The target was dihydroneopterin aldolase from Pseudomonadota.

Target sequence: MDIIFLREVRADTVIGVYDWERKAAQTIEIDLEIGIPSDTPCHSDDIGDTIHYGVVVERLRQSLEEQHFLLLEALAEHIAQMVREEFGAPWVRVAVTKLGILPGVKRVGVQIERGHRPN

Starting minibinder: SPARRERQRALIVRIGFRLARRLIRRNPGANRRRARARFYRSMRRLIRAFLGRGSGMSAEEFRRRFRRRAERIWDRAEREIREQ

All structures and binding outcomes here were computed, and none was measured.

Once I15Y, S42V and R45Y were made in the starting binder, its predicted interaction with the target was severely undermined. I15, on helix 1, had rested against target V55 and F87. On helix 2, S42 had made a backbone hydrogen bond to target Q62, while R45 lay against Q62 and formed salt bridges with E58 and E65. The variant could not be placed reliably. Crowding or lost charge pairing could have been responsible, but no swap was isolated.

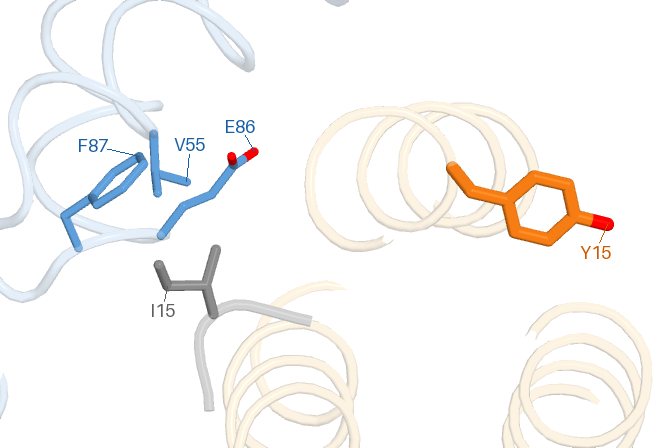
I15Y, overlaid on the earlier pose near target V55, E86 and F87, with the old side chain gray, the new one orange and target residues blue. The close-ups each come from a single predicted structure, whose polar contacts are dashed; the text follows the consensus of the predictions, so the two can differ.

With R22H, predicted binding deteriorated sharply relative to the incumbent, still the starting design. R22, on helix 1, had touched target M82 and formed salt bridges with E85 and E86, despite the like charge of R59 nearby. Histidine left the pose uncertain, perhaps because its short, rigid ring fitted poorly where a flexible arginine had lain.

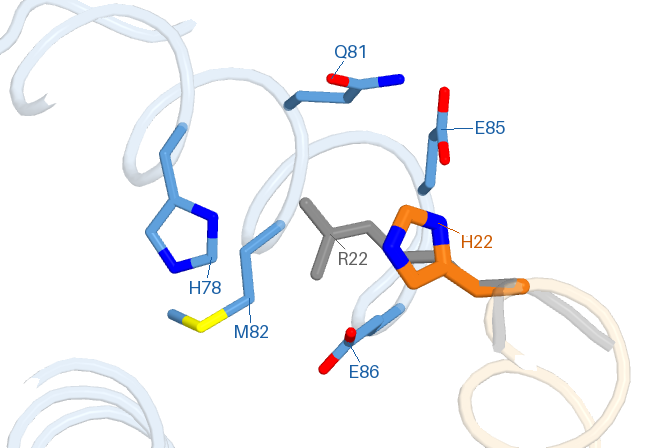
R22H beside target M82, E85 and E86.

Modelled binding with F50K worsened greatly. The F50 ring on helix 2 had covered target H52, G54, V55 and E58, and no dependable pose emerged with lysine. Exposed backbone at a helical glycine offers a flat surface for a ring, which a thin, charged side chain probably could not cover.

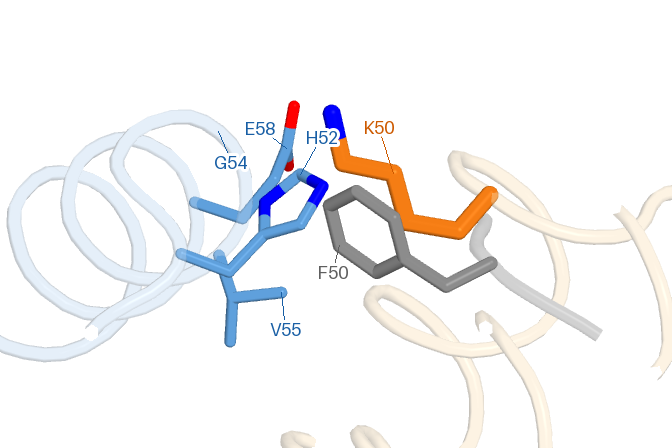
F50K beside target H52, G54, V55 and E58.

Binding-wise, the Q8L variant was predicted to be improved, and it became the incumbent. Glutamine and leucine at this helix 1 position both only grazed target H52, so the contacts did not explain the gain.

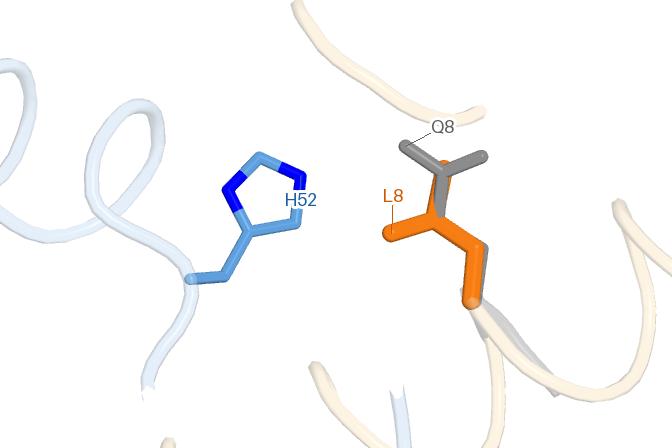
Q8L near target H52.

The S42G variant looked, in the prediction, like a far worse binder than the incumbent. S42 had been hydrogen bonding to target Q62 and E66, whereas the glycine variant had no trustworthy placement. Glycine lacks the hydroxyl and tends to loosen helices, and either could have mattered.

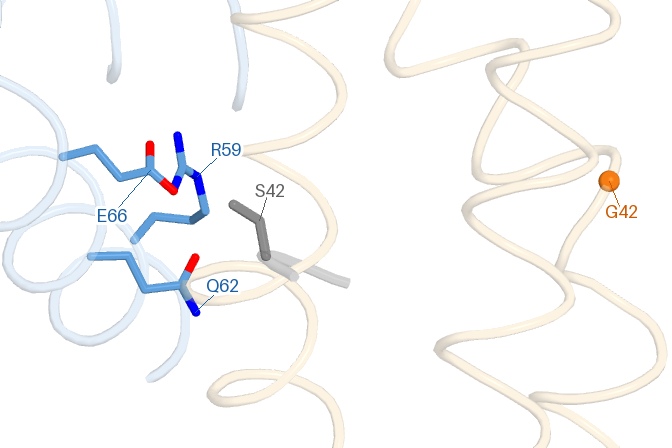
S42G, overlaid on the earlier pose near target R59, Q62 and E66.

Once R22V and L23A were made, the computed interaction was weakened. V22 still touched target E85 but lost arginine's salt bridges and its contacts with M82 and E86. Binder L19 also lost contact with target R59. Neither L23 nor A23 engaged the target consistently, though the smaller residue might have altered the binder's own packing. The swaps' shares in the loss were unresolved.

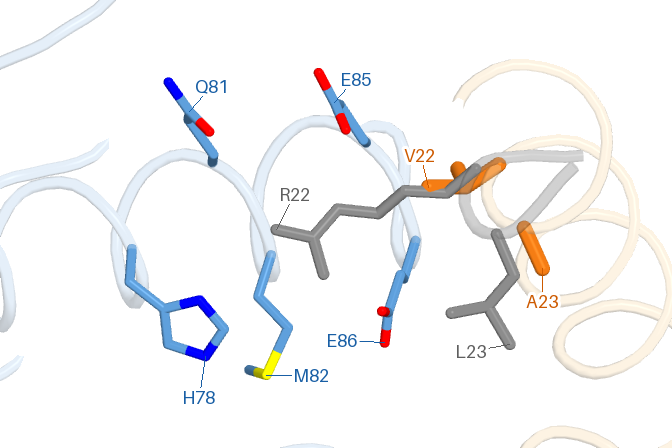
R22V and L23A, with target M82, E85 and E86.

With L19M, predicted binding improved relative to the incumbent, and the swap was kept. Both side chains reached from helix 1 to target R59 and E86. Unbranched methionine may have settled more comfortably along the nonpolar stems of those charged residues.

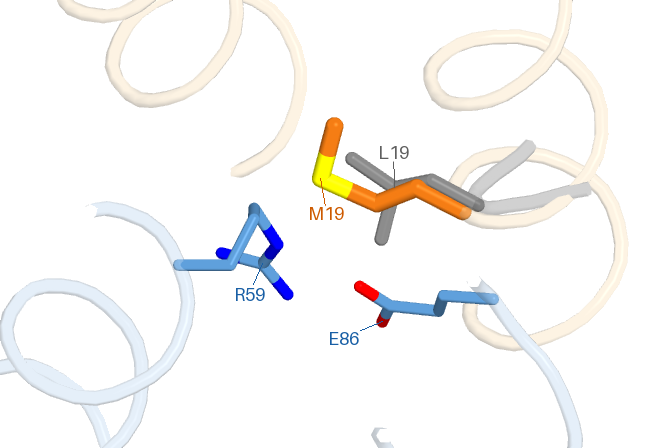
L19M beside target R59 and E86.

Expected binding with L11Y and I15V improved, and both were carried forward. On helix 1, L11 had simply leaned on target H52. Y11 kept that contact, hydrogen bonded to the H52 backbone and reached V55, while V15 retained isoleucine's contacts with target V55 and F87. Tyrosine's ring and hydroxyl plausibly suited this junction of loop and helix, but neither swap was tested alone.

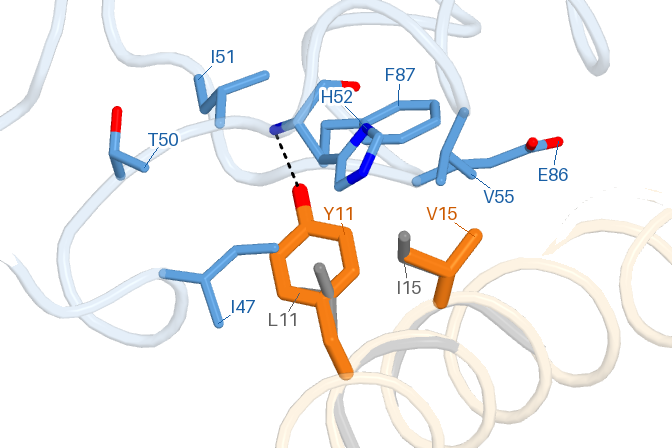
L11Y and I15V beside target H52, V55 and F87.

Binding-wise, the variant with L8I, I12M and R45F was heavily impaired in the model. I8 lost leucine's faint contacts with target I47 and H52, while M12 reached V55, which I12 no longer did. F45 only brushed target E58 and Q62, and the salt bridges to E58 and E65 were gone. An uncharged ring facing glutamates seemed the likeliest liability, although the other swaps could have contributed.

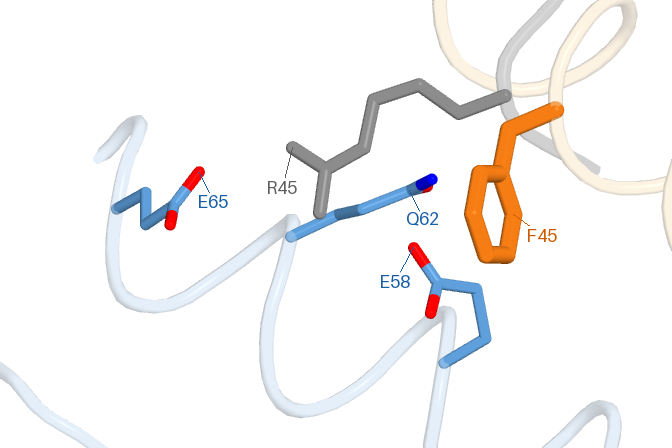
R45F near target E58, Q62 and E65.

The variant with Y11W, R18H and S42Q looked like a much worse predicted binder than the incumbent. Y11 had hydrogen bonded to the target H52 backbone, and S42 to Q62 and E66. R18, on helix 1, had lain against target E86 and bonded to the F87 backbone. No reliable complex was obtained. Each swap changed the reach of a hydrogen-bonding side chain, so any could have spoiled the fit.

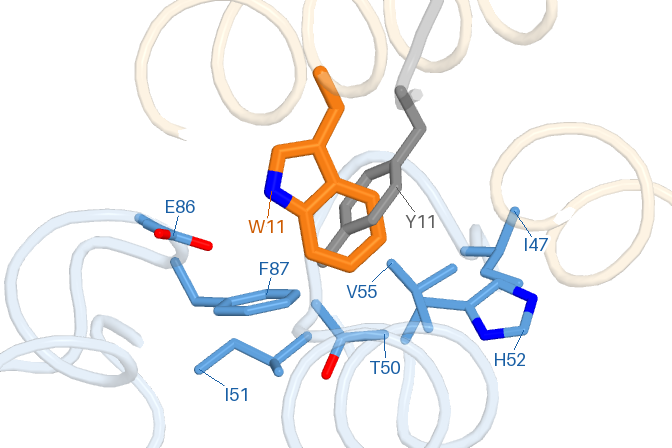
Y11W near target I51, H52 and V55.

Once R14Q and R22V were made, the predicted interaction was preserved at about the incumbent's level, and neither was adopted. Q14, on helix 1, lost arginine's glancing contact with target G48. V22 again touched only target E85, while binder R18 gained contact with F87, possibly compensating. The R22 salt bridges were therefore dispensable in this setting, and the earlier loss with valine may have depended on L23A or on the older background.

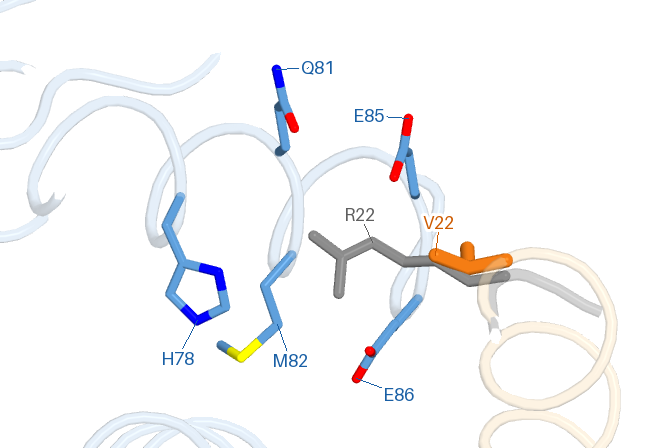
R22V beside target M82, E85 and E86.

With R7I, R14T and R22N, computed binding deteriorated steeply relative to the incumbent. On helix 1, R7 had skimmed target D46 and I47, R14 had skimmed G48, and R22 had paired with E85 and E86. The variant's position on the target was unresolved. Losing so much positive charge opposite an acidic surface may have hurt, as may introducing threonine and asparagine, both poor helix formers.

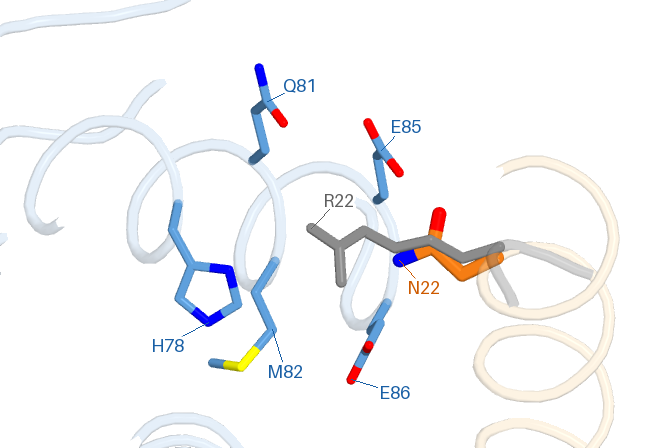
R22N, overlaid on the earlier pose near target M82, E85 and E86.

Predicted binding with R14M, M19A and R45K worsened greatly. R14 had been marginal, but M19 had contacted target R59 and E86, and R45 had bridged E58 and E65. No convincing pose remained. Alanine could have left a gap, and lysine, though positive, lacks arginine's broad hydrogen-bonding tip. These effects could not be separated.

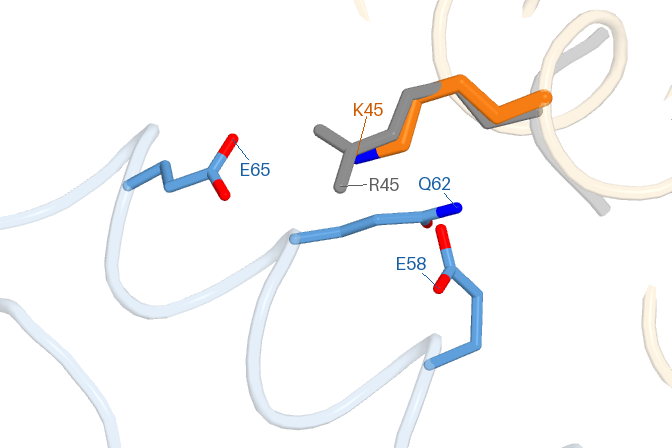
R45K, overlaid on the earlier pose near target E58, Q62 and E65.

Binding-wise, the variant with V13E, R48L and I73V was computed to be improved, and it became the incumbent. These positions, on helices 1, 2 and 3 respectively, made no lasting target contact before or after. The contacts offered no explanation, though an effect on the binder's own fold was possible.

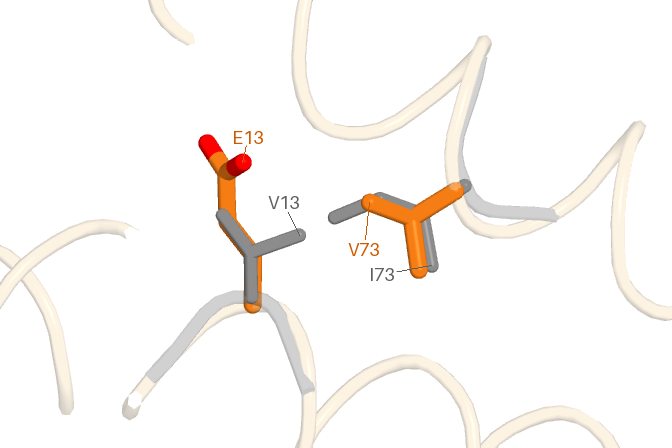
V13E and I73V, with no target residue close enough to be drawn.

The R7K variant looked like neither a better nor a worse binder in the prediction and was set aside. R7 had no persistent target contact in this incumbent, whereas K7 formed a salt bridge with target D46. An exposed ion pair at the rim may have gained little over contact with water.

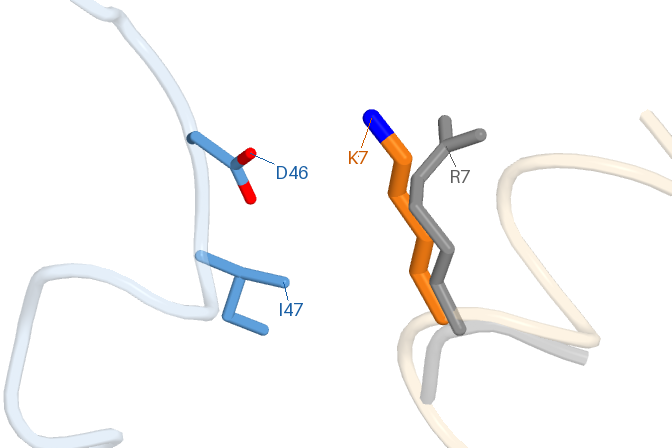
R7K near target D46 and I47.

Once F17Y was made, the modelled interaction was essentially preserved, and the incumbent stayed. Neither ring at this helix 1 position engaged the target, so the added hydroxyl apparently had nothing there to bond with.

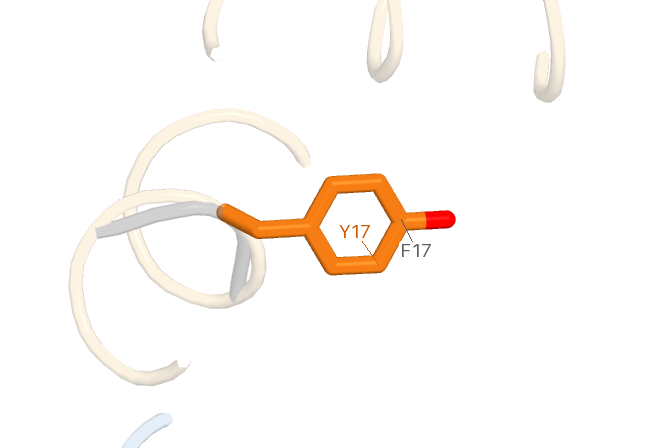
F17Y, with no target residue close enough to be drawn.

With L46K, expected binding deteriorated drastically relative to the incumbent. L46, on helix 2, had nestled against target E58 and R59, but the lysine variant could not be positioned with confidence. Leucine probably covered their hydrocarbon stems, whereas lysine would have brought a partly buried positive charge close to R59.

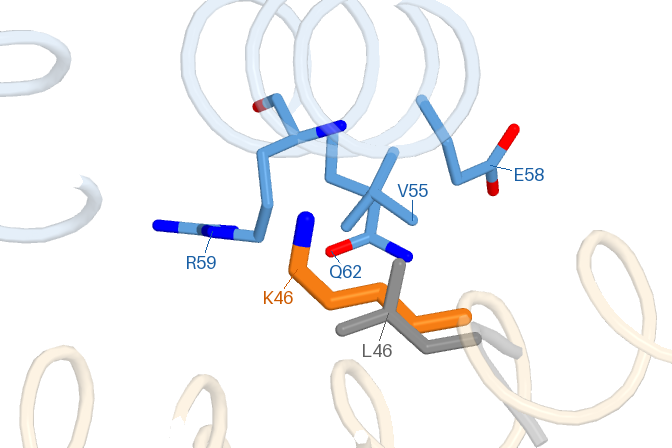
L46K, overlaid on the earlier pose near target V55, E58, R59 and Q62.

Predicted binding with A3E, R4E and A30G held, and the swaps were not kept. Positions 3 and 4 on helix 1 and position 30 on helix 2 stayed clear of the target in both designs. Binder R38 gained a contact with target E66, without evident benefit.

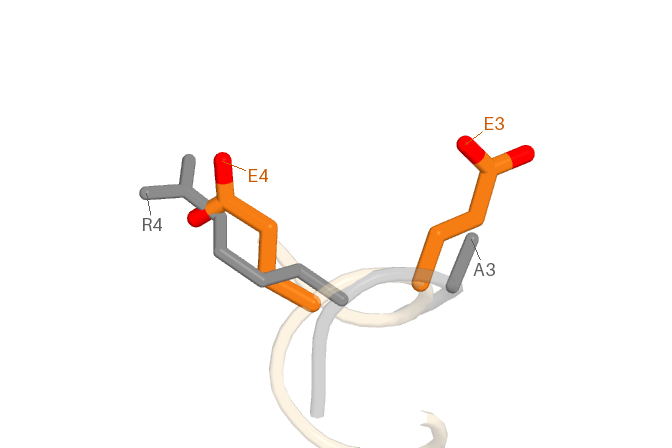
A3E and R4E, with no target residue close enough to be drawn.

The best design carried Q8L, L11Y, V13E, I15V, L19M, R48L and I73V. It had a confidently modelled interface and was predicted to bind far better than the starting design.

Final minibinder: SPARRERLRAYIERVGFRMARRLIRRNPGANRRRARARFYRSMRRLILAFLGRGSGMSAEEFRRRFRRRAERVWDRAEREIREQ

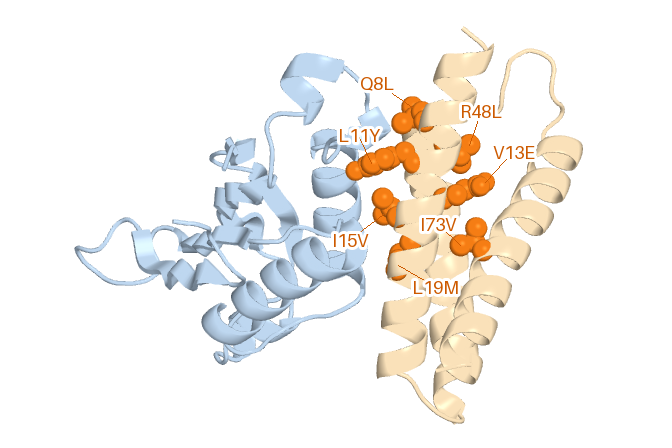
The final complex, with the target pale blue, the binder pale orange and side chains that differ from the start as orange spheres.

For this target, the predictions favored nonpolar contacts flanked by polar ones. On binder helix 2, they favored an aromatic F50 over target H52, G54, V55 and E58, an aliphatic L46 against E58 and R59, and a small hydrogen-bonding S42 at Q62 and E66. R45 paired with target E58 and E65, and every variant replacing it fared much worse, though always with other swaps present.

On helix 1, the predictions favored a flexible, nonpolar M19 against target R59 and E86, and the combination of Y11, bonded to the H52 backbone, with a compact V15 against V55 and F87. Binder R18, R22 and R26 supplied reach and positive charge along target Q81, E85, E86 and F87, although valine could stand in at 22 in one setting. The clearest things to avoid were lysine at binder position 46 or 50, glycine at 42 and histidine at 22. Extra contacts at the rim brought no predicted gain by themselves, while some favorable swaps lay at or beyond the edge of the interface.